# Nanobody variants against a Chromobacterium shikimate kinase

The target is a protein from Chromobacterium annotated as shikimate kinase. Its binding site combines helical surfaces, one bearing a pair of arginines, with neighbouring loops.

Target sequence: MIESVLLLVSGLPGSGKSTLARGMAEALAWPCLDKDDFLEALFDARGIGDAAWRRALSREADSRFLAALQAAPRAVACSWWRHPRGEGGSGTPIGGLARPGRLVLELHCRCPAELAAARFARRVRHPGHLDAQRDPGALSLQLRRAERLGPLGLGQCLILDASVQTDLSGALAWTRDALAAGALADPPRHP

Starting nanobody (VHH, 123 residues): EVQLLESGGGEVQPGGSLRLSCAASGFTFSSVEMSWYRQAPGKQREWVSTIWPDGFTVYAESVKGRFTISRDNAKNTLYLQMSSLRAEDTAVYYCATAVKYRGRSSGLGTSYWGQGTLVTVKP

Predicted complex (target, then binder):
């Protein structure tokens, strides 16, 4: 029997994944757990520093975020996740997300890397993120590589075209169908 | 009622130019991002360019330097100036926008698309 459910929301920075995650969580009446909320709470509590300080707080934010996911019987979870086929150690670790008795679903926000990078550069975030210090060219290259990797693939996945804002109704319908199919769970099914 | 109507498509030789227009109505055009997309036969729809209300623009790598997106907020019209056209630019071109619902539903908007205008670049 399914004991817990985790709806992962994945995609590039600037793809709209946080907005989708909040909309889904509201519609499902589930907690919305977003890595950036944990990190910004640490910025508020401990102050803003240089790049090394931001990286240290980001690692601690990962620990707190992942602990909250473990404690929640149902949650929508949003982060820049470390891709299984990705190079390097950037992103939130995924190793503990899949486990016996947990249904894992993924909504993947597909967005062209150039558009995601432009949207990311134009948003205003907590100053602790140090966005003004980021090299736009390096970001675009990183996002192109990440775009090619696609969804995480930890469970059943719906890919959404986030280049234009996503219709919440379609994502919600798919999620509810996948929850029903998961209650009868045999091999993973495509949406 | 949101309406987007593309025009300006046609046949052109390689290296040629065309200017596409998109007439918009039913929303506050001057307050939203506007985009061009294209879809070649048998392929998935592909993002081409986006322009923000303040005039900031971004382009897909495949069209950068050859296409110019622009907007005229007084006329509620979006434009795409295409030059140095190539056979691989052959597609139906769509304009698109996202408009937030009045009444604050979920913070997600609705996508609106035009019917498209065909651009054919002869091989």
């Amino acid at each position: 029997m399914i004991e817990s459910v985790l709806l992962l929301v994945s995609g590039l920075p600037g793809s709209g994944k946080s907005t989708l995650a909040r909309g889904m969580a509201e519609a499902l009446a589930w907690p919305c757990l977003d890595k950036d909320d944990f990190l910004e709470a640490l910025f508020d509590a401990r102050g803003i520093g240089d790049a090394a300080w931001r990286r240290a707080l980001s690692r601690e934010a990962d620990s707190r975020f992942l602990a909250a996911l473990q404690a929640a019987p149902r949650a929508v979870a949003c982060s820049w996740w470390r891709h299984p086929r990705g190079e390097g150690g950037s992103g939130t670790p995924i190793g503990g997300l899949a486990r016996p008795g947990r249904l894992v679903l993924e909504l993947h926000c597909r967005c062209p890397a150039e558009l995601a990078a432009a949207r990311f550069a134009r948003r205003v975030r907590h100053p602790g993120h140090l966005d003004a210090q980021r090299d736009p060219g390096a970001l675009s290259l990183q996002l192109r590589r990440a775009e090619r990797l696609g969804p995480l693939g930890l469970g059943q996945c719906l890919i959404l075209d986030a280049s234009v804002q996503t219709d919440l109704s379609g994502a919600l319908a798919w999620t509810r169908d996948a929850l029903a199919a998961g209650a009868l769970a045999d091999p993973p099914r495509h949406p | 009622e949101v309406q987007l109507l593309e025009s300006g498509g046609g046949e052109v030789q390689p290296g040629g130019s065309l200017r596409l227009s998109c007439a918009a109505s039913g929303f506050t055009f001057s307050s939203v991002e506007m985009s061009w997309y294209r879809q070649a036969p048998g392929k998935q729809r592909e993002w081409v360019s986006t322009i923000w209300p303040d005039g900031f623009t971004v382009y897909a790598e495949s069209v950068k330097g050859r296409f110019t997106i622009s907007r005229d907020n007084a006329k509620n019209t979006l434009y795409l100036q295409m030059s140095s056209l190539r056979a691989e630019d052959t597609a139906v071109y769509y304009c698109a926008t996202a408009v937030k619902y009045r009444g604050r539903s979920s913070g997600l908007g609705t996508s609106y698309w035009g019917q498209g205008t065909l651009v054919t670049v002869k091989p």

All structures and binding changes here are computational predictions rather than laboratory measurements. Numbering is sequential along each chain and follows no antibody scheme.

In the starting model, binder E33 and D54 form salt bridges with target R119 and R122, respectively. Binder W47, T50, W52, F56 and V58 cover the target stretch from P112 to R122. Binder Y37, W113 and parts of CDR3 meet the target loop S163 to Q165. Each variant is built on the running best, initially this design, and compared with it.

## The helical face and CDR3

The first variant combines V to F at position 58 in CDR2 with T to I at position 97 in CDR3, and predicted affinity falls sharply. Binder V58 rests against target E114 and A118, while T97 grazes target V164. The variant cannot be placed reliably on the target. Phenylalanine may crowd the helix, but either edit could be responsible.

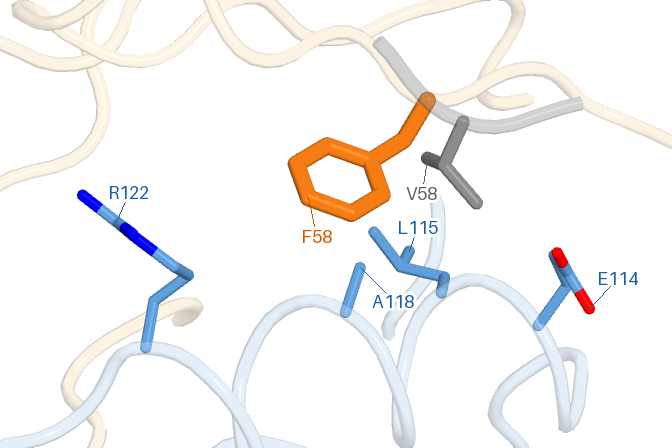
V to F at position 58 near target E114, L115, A118 and R122, with the old side chain gray, the new one orange and target residues blue. Each close-up shows one of several predicted models, with close polar atoms joined by dashes; the text goes by what most predictions agree on, which may be fewer bonds.

Changing R to L at position 104 and G to A at position 109, both in CDR3, is predicted to strengthen binding. Binder R104 has no stable partner, whereas L104 brushes target E26. Binder G109 makes a backbone hydrogen bond to target Q165, and A109 packs against that residue instead. The added methyl group may improve the fit, although its effect is not isolated. Both edits carry forward.

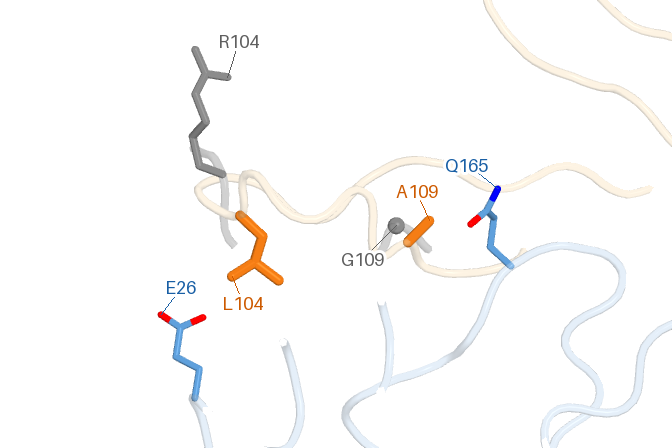
G to A at position 109 and R to L at position 104, with target E26 and Q165.

With D to E at position 54 in CDR2 and L to W at position 108 in CDR3, predicted affinity falls. The longer acid preserves the salt bridge to target R122. Binder L108 lies against target T19 and L168, but tryptophan retains only L168, suggesting that its large ring fits this patch less well. Neither edit is kept.

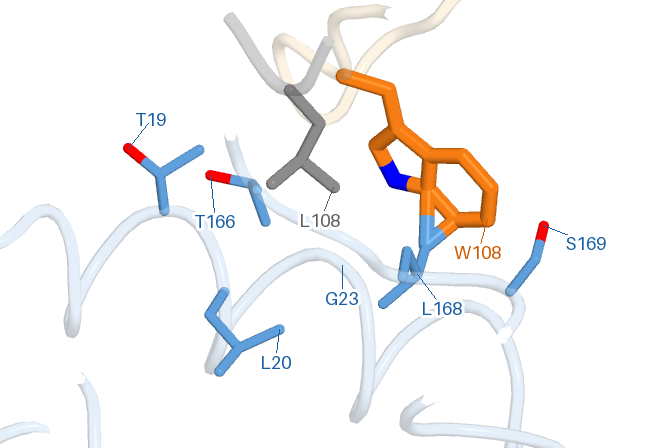
L to W at position 108, with target T19, L20 and L168.

The next variant changes K to P at position 100 and L to S at position 104, and predicted affinity rises. Neither new CDR3 residue contacts the target steadily, and the light touch on target E26 disappears, so contacts do not explain the gain. Proline might restrain the loop, and serine may suit an exposed position. This becomes the running best.

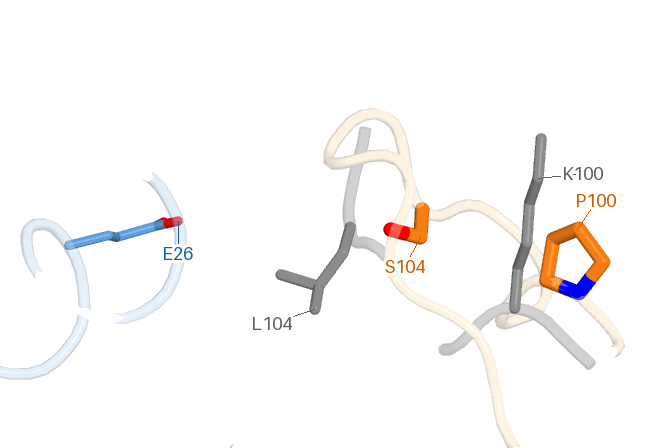
L to S at position 104 and K to P at position 100, with target E26.

Pairing T to V at position 97 with A to T at position 109 leaves predicted binding about the same. Position 97 loses its marginal contact with target V164, and T109 skims target V164 to T166 where alanine packs against Q165. Binder L108 gains contact with target T19, possibly offsetting these losses. The running best is unchanged.

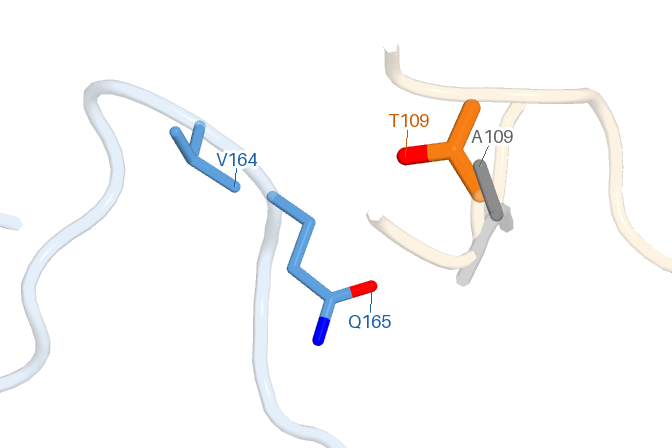
A to T at position 109, with target V164 and Q165.

## The target arginines and the S163 to Q165 loop

Editing W to V at position 52 in CDR2 and T to M at position 97 is predicted to weaken binding greatly. Binder W52 spans target A118, R119 and R122, whereas the small valine scarcely reaches R122, and M97 finds no stable partner. The nanobody shifts, and its Y37 loses hydrogen bonding to target S163 and packing against V164. The disturbance thus extends across the site.

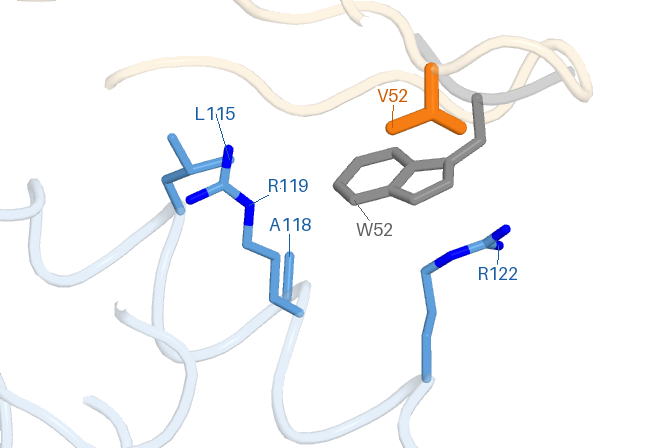
W to V at position 52, with target L115, A118, R119 and R122.

For D to K at position 54 with Y to R at position 59, predicted affinity falls steeply. The salt bridge to target R122 disappears, while position 59 stays at the fringe of target E114. Replacing an acid with a positive charge beside arginine is a plausible cause.

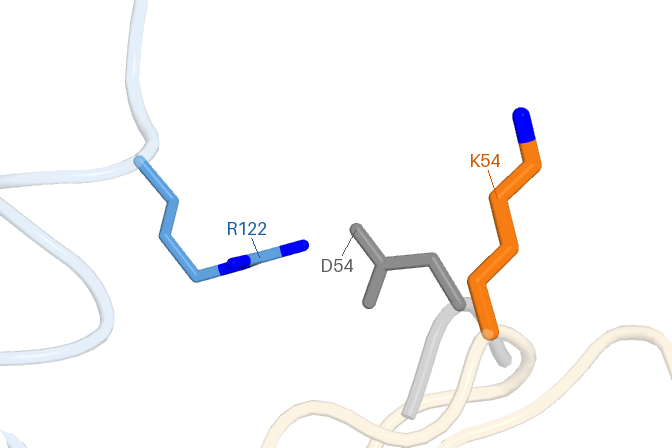
D to K at position 54, with target R122.

Combining F to D at position 56 in CDR2 with S to L at position 111 in CDR3 is predicted to weaken binding severely. Position 56 trades aromatic packing against target R122 for a salt bridge. Binder S111 lightly touches target V164 and Q165, whereas leucine leans on target A162. Binder Q44 gains a hydrogen bond to target R110, but binder Y37 loses much of its hold on the target loop. These losses appear to outweigh the new contacts.

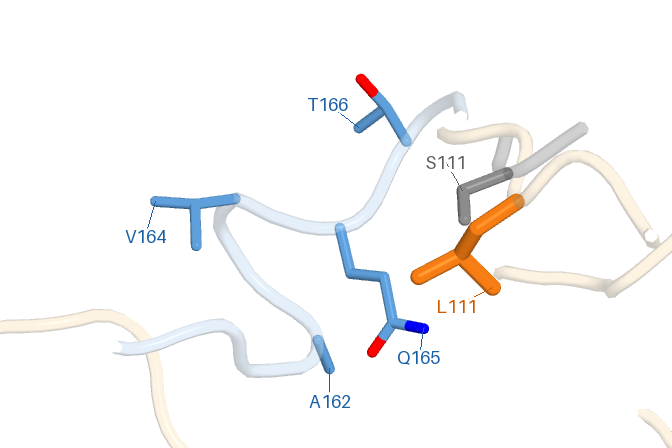
S to L at position 111, with target A162, V164, Q165 and T166.

When A to S at position 109 accompanies S to N at position 111, predicted affinity falls. Binder S109 packs against target Q165 as alanine does. Binder N111 adds closer packing against target V164 and Q165 and a hydrogen bond to the Q165 backbone. The contacts offer no clear reason for the decline.

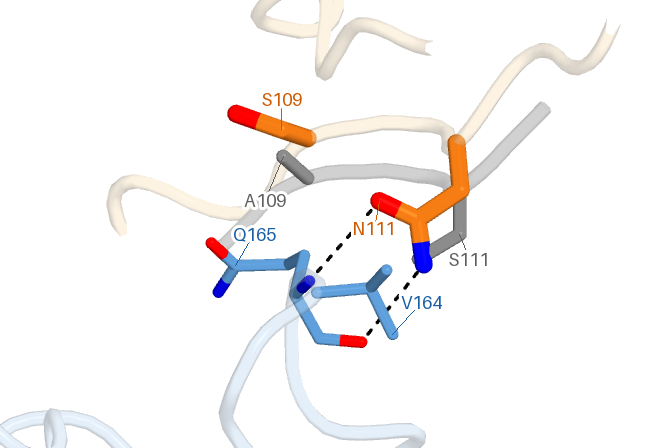
S to N at position 111 and A to S at position 109, with target V164 and Q165.

A variant with D to L at position 54 and A to S at position 96 in CDR3 shows a large fall in predicted affinity. No dependable bound arrangement emerges. Leucine cannot replace the aspartate's salt bridge to target R122. Binder A96 only grazes target V164, but its replacement could also contribute.

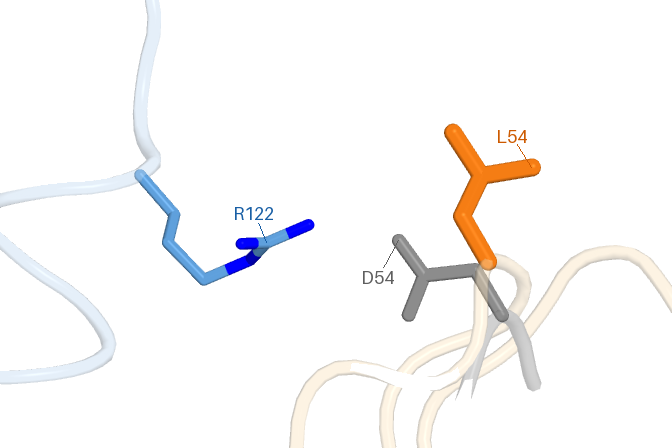
D to L at position 54, with target R122.

Changing Y to D at position 101 and S to T at position 111 is predicted to weaken binding. Neither residue at CDR3 position 101 holds a target contact. Binder T111 packs more closely against target V164 and hydrogen bonds to the Q165 backbone, leaving the loss unexplained.

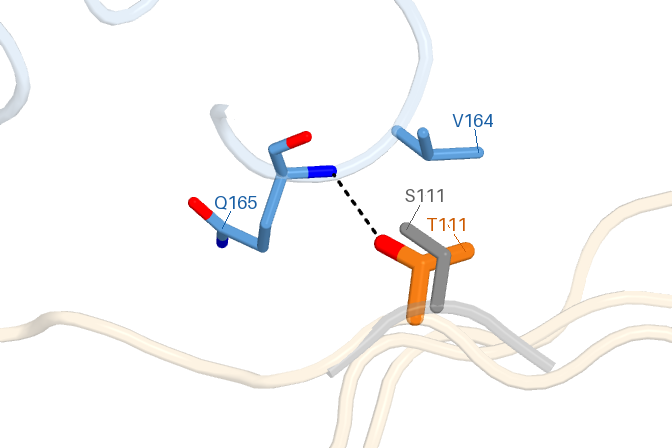
S to T at position 111, with target V164 and Q165.

With W to Y at position 52 and T to P at position 57, predicted affinity falls markedly. Tyrosine stays against target R122 and hydrogen bonds to the R119 backbone, but lacks tryptophan's packing against A118 and R119. Binder L108 gains contact with target T19. Position 57 has no steady partner before or after, though proline could distort CDR2.

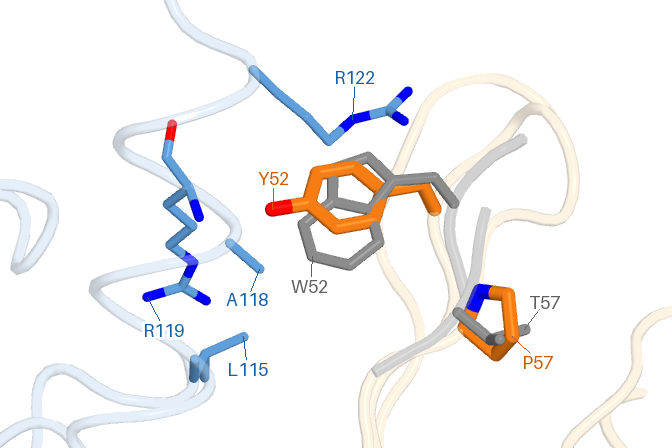
W to Y at position 52 and T to P at position 57, with target A118, R119 and R122.

Together, F to E at position 56 and T to M at position 97 are predicted to weaken binding. Glutamate replaces ring packing against target R122 with a salt bridge, position 97 loses touch with target V164, and the nanobody shifts. Both acids at position 56 may be poor substitutes for the ring, although both M97 variants also move on the target.

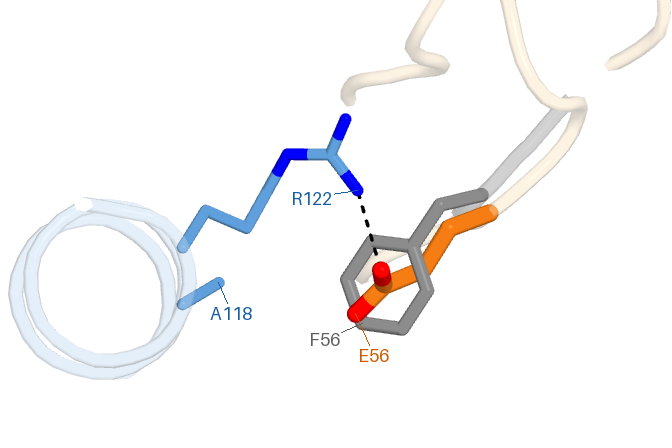
F to E at position 56, with target A118 and R122.

## The CDR3 and CDR2 contact surfaces

After L to V at position 108 and A to L at position 109, predicted affinity falls. The shorter valine loses contact with target L168, while binder L109 makes a backbone hydrogen bond to target Q165 in place of alanine's packing. Reduced side-chain packing may account for the result.

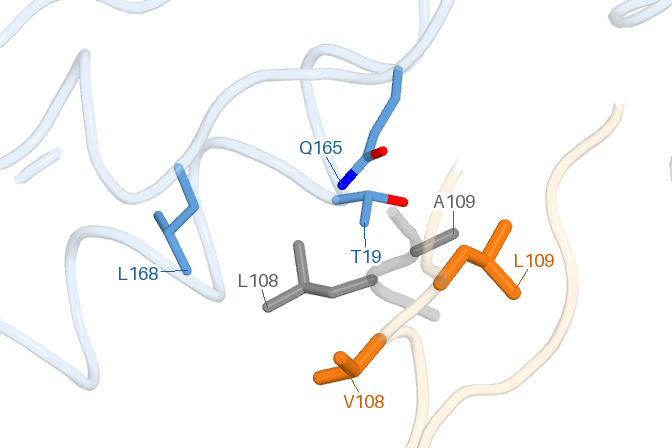
L to V at position 108 and A to L at position 109, with target T19, Q165 and L168.

Pairing D to S at position 54 with A to S at position 96 is predicted to weaken binding drastically. The complex is too uncertain to assign new contacts. Serine is polar but lacks the charge that pairs with target R122. The edit at position 96, near target V164, remains an alternative explanation.

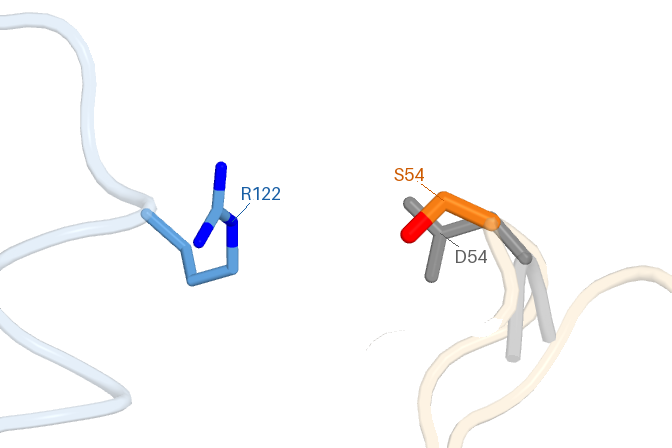
D to S at position 54, with target R122.

Changing W to L at position 52 and S to N at position 111 is predicted to strengthen binding. Leucine keeps only the target A118 contact, while binder D54 gains packing against target R122, and binder F56 against target A118. Binder V58 exchanges target A118 for L115, and binder W47 leaves target E114. Binder N111 again packs against target V164 and Q165 and hydrogen bonds to the latter's backbone. Leucine may let its neighbours settle closer, but neither edit is tested alone. Both are kept.

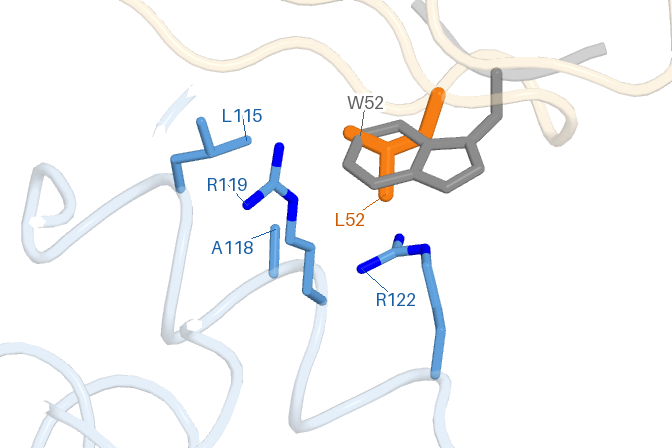
W to L at position 52, with target L115, A118, R119 and R122.

## The whole interface

This last variant is the overall best, with a confidently modelled interface and predicted binding far stronger than at the start. It carries L52, P100, S104, A109 and N111.

Final sequence: EVQLLESGGGEVQPGGSLRLSCAASGFTFSSVEMSWYRQAPGKQREWVSTILPDGFTVYAESVKGRFTISRDNAKNTLYLQMSSLRAEDTAVYYCATAVPYRGSSSGLATNYWGQGTLVTVKP

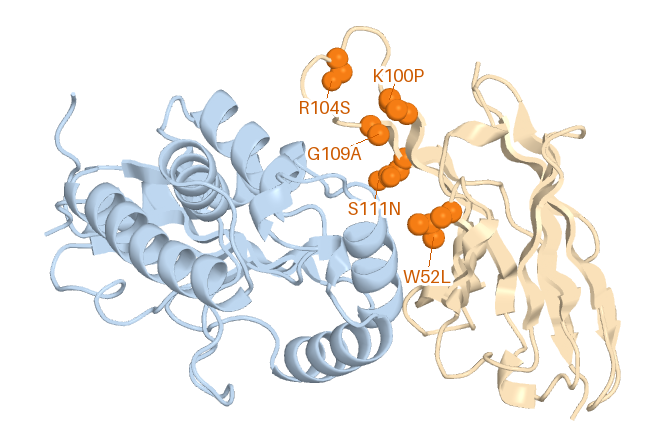
The final complex, with the target pale blue, the binder pale orange and side chains that differ from the start as orange spheres.

Along the target helix, the predictions favor binder acids E33 and D54 opposite target R119 and R122, surrounded by packing from binder W47, T50, L52, F56 and V58. At the target loop, they favor aromatic Y37 and W113, a small A109 and a hydrogen-bonding N111, the last in combination with L52. A medium-sized hydrophobic L108 reaches target T19, while P100 and S104 are favored together without steady contacts.

Because the edits come in pairs, the cautions are tentative. The predictions argue against removing the charge at position 54, replacing the ring at 56 with an acid, adding bulk at 58, placing leucine at 109 or 111, or disturbing the hydrogen bonds between binder Y37 and target S163.